Engineer: We have an antibody Fv against an acyl carrier protein from an unclassified Streptomyces.

Target: MSADTTTRIETEVLGFVKERTGLELGAADDLFATGAVTSLFAMHLVTHVEQTYGVSVTGSLLKLDNFRSASAVAALVTTLRQEP

Starting design: VH: DVQLQESGPSLVKPSQTLSLTCSVTGDSITSDEWSWIRKFPGNRLEYMGFVSINGYTSYNPSLKSRISITRDTSKNQYYLDLNSVTTEDTATYYCANNFLGYWGQGTLVTVSA VL: DIVLTQSPATLSVTPGNSVSLSCRASQSIDIFLHWYQQKSHESPRLLIKYASRRVSGIPSRFSGSGSGTDFTLSINSVETEDFGMYFCQQVDEDLVTFGGGTKLEIK

Predicted starting complex, target first:
Amino acid sequence: MSADTTTRIETEVLGFVKERTGLELGAADDLFATGAVTSLFAMHLVTHVEQTYGVSVTGSLLKLDNFRSASAVAALVTTLRQEP
Amino acid sequence: DVQLQESGPSLVKPSQTLSLTCSVTGDSITSDEWSWIRKFPGNRLEYMGFVSINGYTSYNPSLKSRISITRDTSKNQYYLDLNSVTTEDTATYYCANNFLGYWGQGTLVTVSA
Amino acid sequence: DIVLTQSPATLSVTPGNSVSLSCRASQSIDIFLHWYQQKSHESPRLLIKYASRRVSGIPSRFSGSGSGTDFTLSINSVETEDFGMYFCQQVDEDLVTFGGGTKLEIK
């Protein structure tokens, strides 16, 4: 996945975060660092990512570490699109 | 596989503090949020609160003045303290992880004189 | 607080028959509803996440449907190990809440 595609995913995720929480974060910033974002938000982020990118997050990939930052989400999406 | 096990006293006197431990195996407690949930006689479930991945806490407003949830990452354990208990706090207490939805076996705590 | 109302409170069924359990939310929770099973003397077991996503290892006779305020757990061809309590849980808002449960029992 190109660097342009990764940046577009990160930007879209950061937009979702800002819309829902008001936080303005960088792509590598930990969503959970302030306590304003919890696993309930992560549950919403999972469904948003699946719908937006046409992927299914299952098994061992369904863990909070994969949703801790916009960059983590972009890496997860990249992984899921490369799986057969 | 994540496993959770509650431990602590089964009998607590009114006005005392109810203290429980949840021991977690199969994953680090820094990888999810960890909650306490109780089931009253009559099967009503109440979500009590949780400790977040970074150590912040969130509590059910009805308990906020009495509840404390803490963790010890070196022991892979987290804890419930519920102050000033009454007989209405008699329940089965469960620890659980928030995101994955695994629960412990539960421990019955009776509050009685 | 979001109130979840489960019905019926008790459902009697002969093994082999199919049943549906209802959970209704006091306001829209989109798809952010989970279903749990709890048998006597056991911990709750997560069956369905996000209204319709069966958890790995859960038999295909369990299925979930619905969105918004009305949700259904269906059990096709009930087996004897399915008897017990069933709870819905909303995870849309910060204060997580549960339904009052439906007891599934042998007729």

How does it sit?

Analyst: Every structure and binding effect here is computed, not measured. H: and L: mark the antibody's heavy and light chains, each numbered sequentially; unprefixed residues are the target's.

H:Phe99 of CDR-H3 lies between the target's Ser39–Val46 helical stretch and Leu62–Leu64. H:Glu33 and H:Asn98 hydrogen-bond to Ser39, while CDR-H2 covers the Phe32–Gly35 loop. The light chain follows the helix from Leu40 to Glu50.

Engineer: With isoleucine in place of H:Tyr56 and tyrosine in place of L:Arg53, do we lose affinity?

Analyst: Yes, predicted affinity falls. H:Tyr56, in CDR-H2, lies along Ala33–Gly35 and hydrogen-bonds to the Ala33 backbone; isoleucine keeps only the Gly35 contact. In CDR-L2, the new tyrosine gives up arginine's salt bridge to Glu50. Either loss could matter.

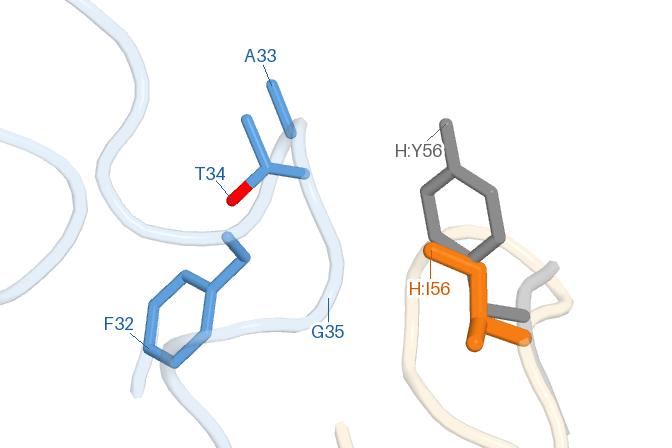
Isoleucine in place of H:Tyr56 beside Phe32–Gly35, with old side chains gray, new ones orange and target residues blue in all close-ups. In every panel, a dashed line is a polar contact in that particular model; the text counts only contacts that most of the models share.

Engineer: Would tyrosine in place of L:Asp92 and glutamine in place of L:Asp94 make the binder better?

Analyst: Probably not; the prediction looks unchanged. In CDR-L3, L:Tyr92 trades hydrogen bonds to His44 for packing, and the L:Val91 backbone picks up a bond to His44, perhaps compensating. L:Gln94 only grazes Leu40, as aspartate does. We keep the starting design.

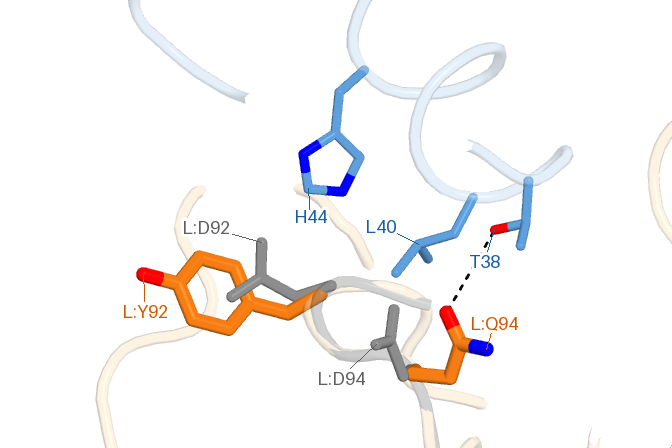
Tyrosine in place of L:Asp92 and glutamine in place of L:Asp94, with Thr38, Leu40 and His44.

Engineer: Is leucine in place of H:Tyr56, with proline in place of L:Ile31, favourable or unfavourable?

Analyst: Unfavourable, as modelled. Leucine cannot make the Ala33 hydrogen bond and hardly reaches Thr34 and Gly35. Position L:31 in CDR-L1 stays marginal to Thr47, so the lost tyrosine is the likelier cause.

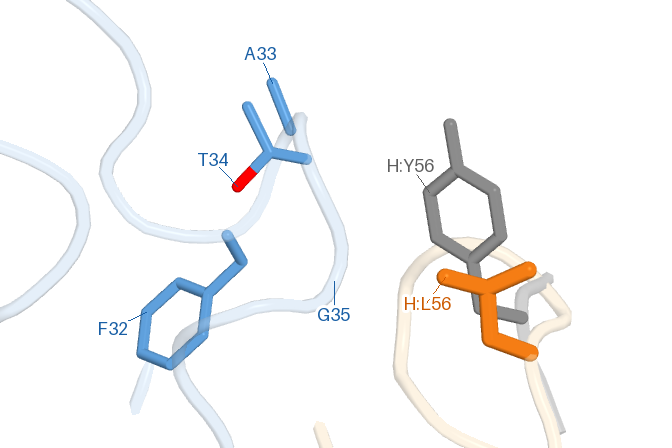
Leucine in place of H:Tyr56, beside Phe32–Gly35.

Engineer: Should I expect histidine in place of H:Tyr56 and proline in place of L:Val91 to boost binding?

Analyst: No, expect a decline. The complex has no reliable predicted arrangement, so the new contacts are unknown. Histidine is shorter than tyrosine, and proline could distort CDR-L3 where valine rests against Met43.

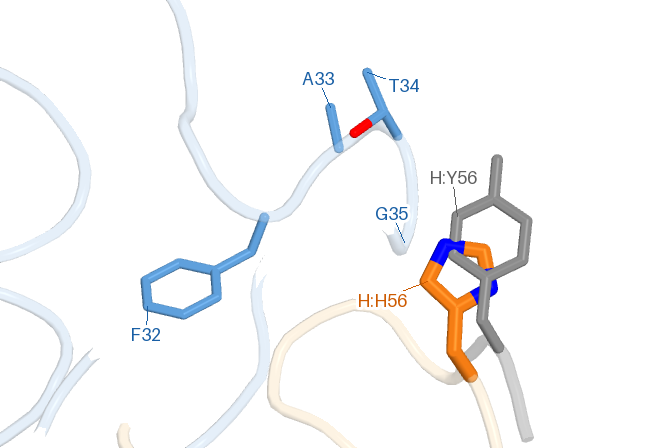
Histidine in place of H:Tyr56, with Phe32–Gly35.

Engineer: Evaluate phenylalanine in place of H:Asp32, tyrosine in place of H:Glu33 and valine in place of H:Leu100.

Analyst: A far worse binder in prediction, again without a trustworthy placement. H:Asp32 and H:Leu100 only brush Leu64 and Leu62, but H:Glu33 in CDR-H1 bonds to both side chain and backbone of Ser39. A bulky ring may disrupt that, though this trial cannot separate the mutations.

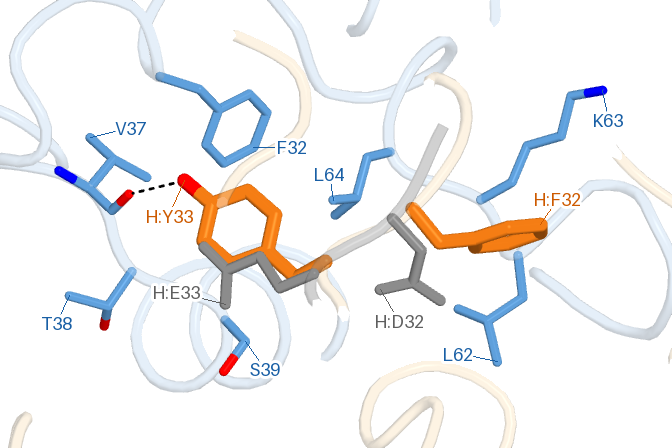
Phenylalanine in place of H:Asp32 and tyrosine in place of H:Glu33, near Phe32, Val37–Ser39 and Leu62–Leu64.

Engineer: How does the variant with tyrosine in place of H:Ser31 and leucine in place of L:Val96 bind?

Analyst: It is predicted to bind more tightly and becomes the running best. Serine scarcely reaches Leu64, whereas the larger tyrosine packs against Lys63 and Asp65, with a backbone-to-backbone bond to Asp65. Nearby, H:Asp27 gains a salt bridge to Lys63 and H:Asp32 bonds to the Leu64 backbone. L:Leu96 keeps valine's Leu40 contact. Closer engagement of CDR-H1 plausibly explains the gain, though neither mutation is tested alone.

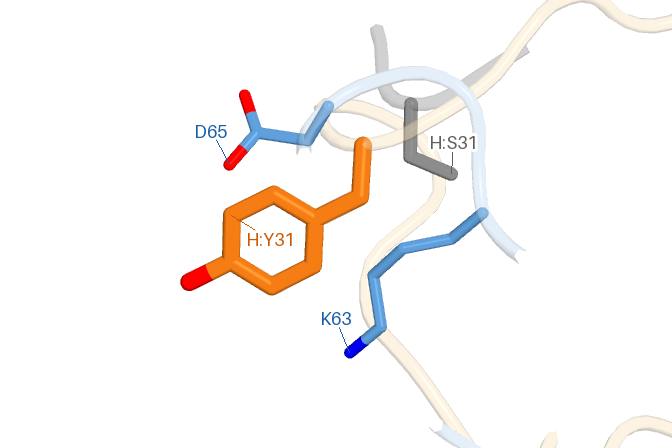
Tyrosine in place of H:Ser31, with Lys63 and Asp65.

Engineer: If we add valine in place of H:Ile53 and phenylalanine in place of H:Leu100, do we lose affinity?

Analyst: Yes, predicted affinity falls sharply, and the docking becomes uncertain. H:Ile53 in CDR-H2 contacts Phe32, Leu64, Asp65 and Arg68, and H:Leu100 in CDR-H3 now contacts Leu62. One side chain shrinks and the other grows; this trial cannot say which matters.

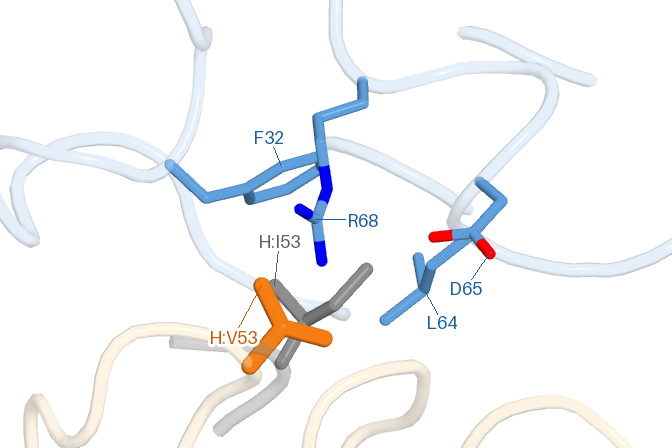
Valine in place of H:Ile53, among Phe32, Leu64, Asp65 and Arg68.

Engineer: Would serine in place of H:Ile53 and isoleucine in place of L:Asp92 improve it?

Analyst: Probably not; it looks far worse, with no dependable model of the complex. Serine offers Phe32 and Leu64 little hydrophobic surface, and isoleucine's side chain cannot hydrogen-bond to His44 as aspartate's does.

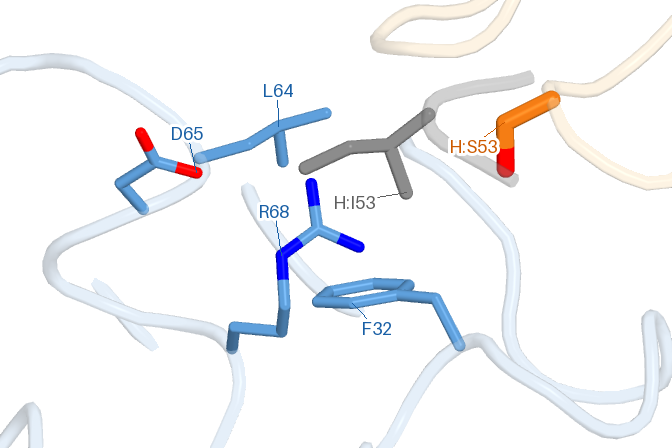
Serine in place of H:Ile53, among Phe32, Leu64, Asp65 and Arg68.

Engineer: Take serine in place of H:Leu100 and glutamine in place of both L:Arg53 and L:Asp94: favourable or unfavourable?

Analyst: Favourable in prediction, and all three join the running best. H:Ser100 replaces packing against Leu62 with a hydrogen bond to its backbone, suggesting that a small hydroxyl suits this loop. L:Gln94 keeps the Leu40 contact that aspartate makes by now. L:Gln53 drops the Glu50 salt bridge, so that pairing appears dispensable here. No single mutation can take the credit.

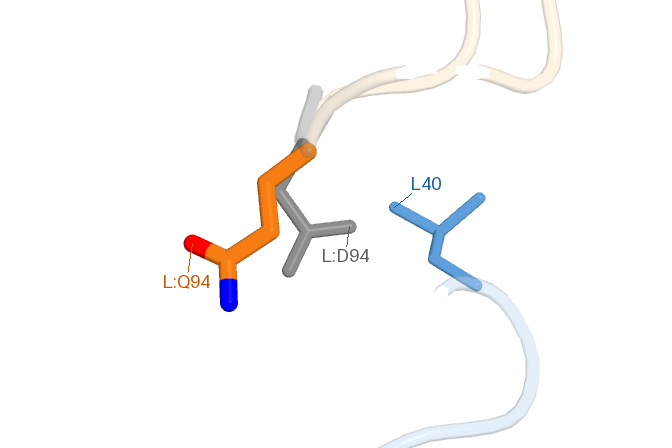
Glutamine in place of L:Asp94, beside Leu40.

Engineer: Should I expect a boost from lysine in place of H:Tyr31, glutamate in place of H:Asp32 and histidine in place of L:Phe32?

Analyst: No, expect weaker binding. H:Lys31 keeps the backbone bond to Asp65 but loses one that tyrosine now makes to Leu64, while H:Glu32 preserves aspartate's contacts. In CDR-L1, the smaller histidine holds His44 but not Thr47. Losing the two larger rings may loosen the fit.

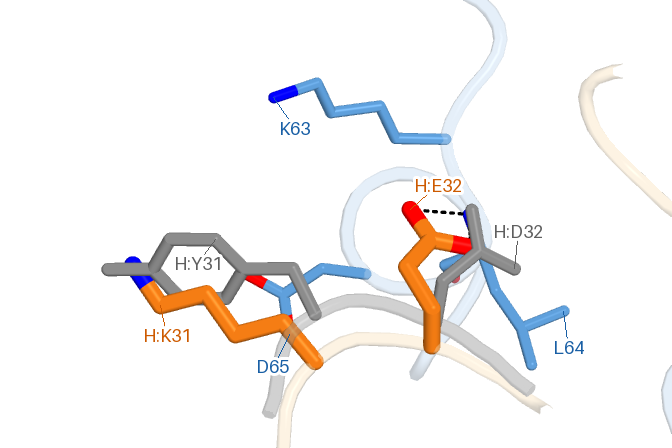
Lysine in place of H:Tyr31 and glutamate in place of H:Asp32, with Lys63–Asp65.

Engineer: Tyrosine in place of L:Glu93 and isoleucine in place of L:Gln94: better, worse or equivalent?

Analyst: A worse binder, computationally. Position L:93 still only skims Leu40 and L:94 still packs against it, so the contacts don't explain the decline.

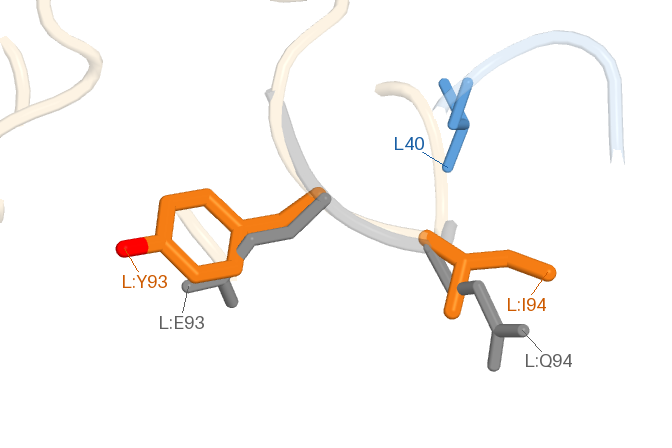
Tyrosine in place of L:Glu93 and isoleucine in place of L:Gln94, beside Leu40.

Engineer: Compare valine in place of H:Ile53, plus leucine in place of H:Asn98, with the running best.

Analyst: It is predicted to bind more tightly, so both carry forward. Valine keeps Phe32 and adds Ala33, releasing Leu64, Asp65 and Arg68. H:Tyr31 gives up its backbone bonds but now packs against Asp30 and Phe32 and hydrogen-bonds to Asp30, perhaps using the freed space. H:Leu98 in CDR-H3, like asparagine, is barely within reach of Met43.

The same valine fares badly alongside H:Phe100, so its effect seems to depend on its surroundings, or that phenylalanine is the problem.

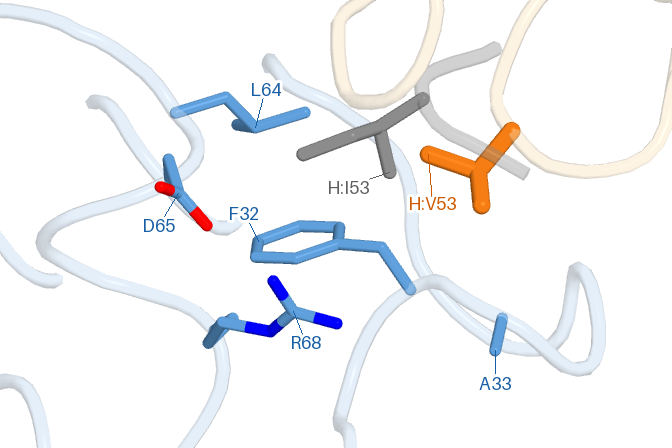
Valine in place of H:Ile53, with Phe32, Ala33, Leu64, Asp65 and Arg68.

Engineer: Do we lose affinity with aspartate in place of H:Glu33, glutamate in place of L:Gln53 and threonine in place of L:Val91?

Analyst: Yes, the predicted loss is large. H:Asp33 keeps the Ser39 bonds, but L:Glu53 puts a negative charge beside Glu50, which probably repels it. L:Thr91 retains Met43 and loses the backbone bond to His44. H:Tyr31 also leaves Asp30 and Phe32, so several causes are possible.

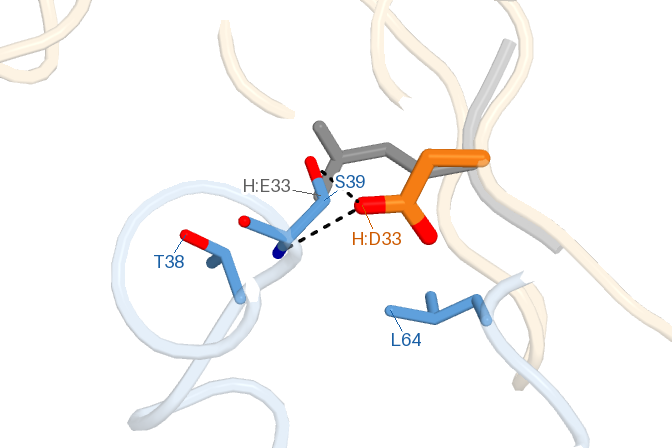
Aspartate in place of H:Glu33, with Thr38, Ser39 and Leu64.

Engineer: Would serine in place of H:Val53 and glutamate in place of L:Asp92 help?

Analyst: Probably not; predicted binding looks worse. Serine loses valine's packing against Phe32 and Ala33, and H:Tyr31 again lets go of Asp30 and Phe32. Position L:92 stays peripheral to Leu40 and His44, pointing to the missing hydrophobic side chain as the likelier cause.

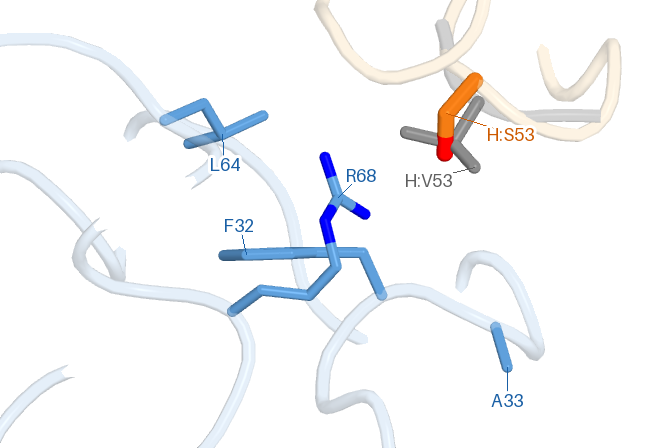
Serine in place of H:Val53, with Phe32, Ala33, Leu64 and Arg68.

Engineer: Is tyrosine in place of H:Ser100, with arginine in place of L:Gln94, favourable or unfavourable?

Analyst: Strongly unfavourable, as modelled. Tyrosine trades the Leu62 backbone bond for one to Leu64 and packs against Lys63 and Leu64. Arginine rests on Leu40 but loses the bond glutamine now makes to Thr38. H:Tyr31 slips off Asp30 and Phe32, so the added bulk may be displacing better contacts.

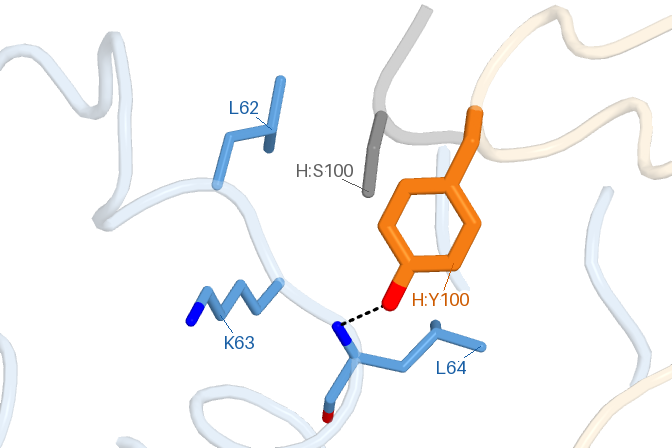
Tyrosine in place of H:Ser100, beside Leu62–Leu64.

Engineer: Should I expect arginine in place of H:Tyr31 and proline in place of H:Asn54 to boost binding?

Analyst: No, a decline is expected. Arginine forms a salt bridge with Asp65, but sits near the likewise positive Arg68 and lacks tyrosine's contacts with Asp30, Phe32 and Leu64. Proline in CDR-H2 packs against Ala33 and Gly35 but cannot donate asparagine's hydrogen bond to the Ala33 backbone.

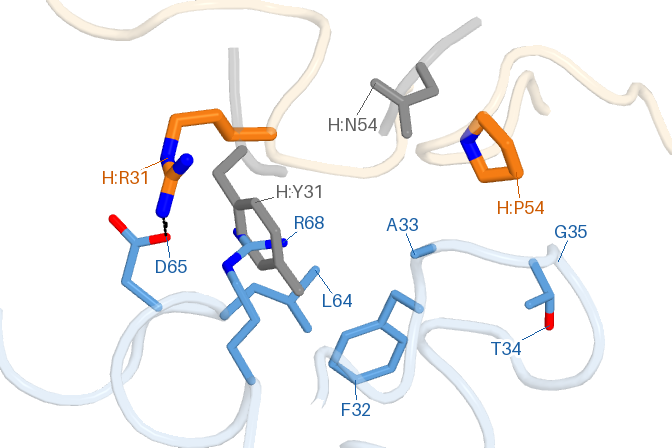
Arginine in place of H:Tyr31 and proline in place of H:Asn54, with Phe32–Gly35, Leu64, Asp65 and Arg68.

Engineer: Evaluate aspartate in place of H:Val53 and glutamate in place of H:Ser100.

Analyst: A much worse binder in prediction. Aspartate gains a salt bridge to Arg68 but abandons Phe32 and Ala33. Glutamate touches Lys63 and loses the Leu62 backbone bond, and H:Tyr31 loses Asp30 and Asp65. The new charges apparently cannot repay those losses.

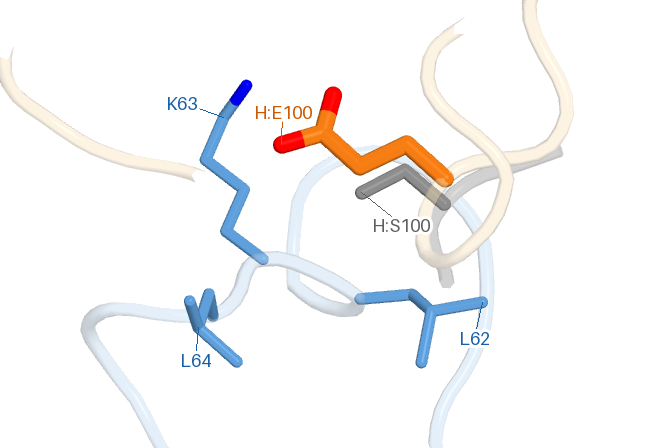
Glutamate in place of H:Ser100, beside Leu62–Leu64.

Engineer: Which design is best overall?

Analyst: The one carrying H:Tyr31, H:Val53, H:Leu98, H:Ser100, L:Gln53, L:Gln94 and L:Leu96. It is predicted to bind far better than the start, with a confidently modelled interface.

Final design: VH: DVQLQESGPSLVKPSQTLSLTCSVTGDSITYDEWSWIRKFPGNRLEYMGFVSVNGYTSYNPSLKSRISITRDTSKNQYYLDLNSVTTEDTATYYCANLFSGYWGQGTLVTVSA VL: DIVLTQSPATLSVTPGNSVSLSCRASQSIDIFLHWYQQKSHESPRLLIKYASQRVSGIPSRFSGSGSGTDFTLSINSVETEDFGMYFCQQVDEQLLTFGGGTKLEIK

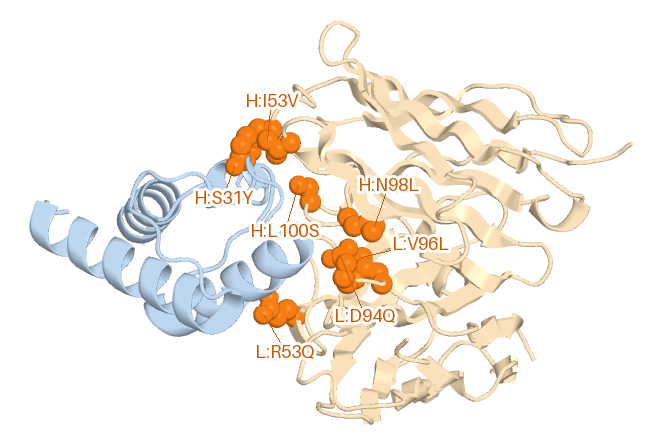
The final complex, with target pale blue, binder pale orange and side chains that differ from the start as orange spheres.

Engineer: What does this target want from a binder?

Analyst: The predictions favour a centre built on H:Phe99, against Met43, Val46, Leu62, Leu64 and Phe67, and H:Glu33, bonded to Ser39. L:Phe32, L:Tyr50 and L:Val91 cover Met43, His44 and Thr47. H:Phe99 and L:Tyr50 are never mutated, so their importance is inferred from contacts.

Around that centre, they favour tyrosine at H:31 spanning Asp30 to Arg68, a compact hydrophobic side chain at H:53 against Phe32, and tyrosine at H:56 along Thr34 and Gly35. Neutral polar groups suit the nearby hydrogen-bonding sites: H:Ser100 for the Leu62 backbone, H:Asn54 for the Ala33 backbone and L:Gln94 for Thr38.

They disfavour serine or aspartate at H:53, aromatic or acidic side chains at H:100, replacing either heavy-chain tyrosine, and negative charge facing Glu50. A new salt bridge does not rescue variants that give up packing. Because every trial combines mutations, these preferences remain inferences.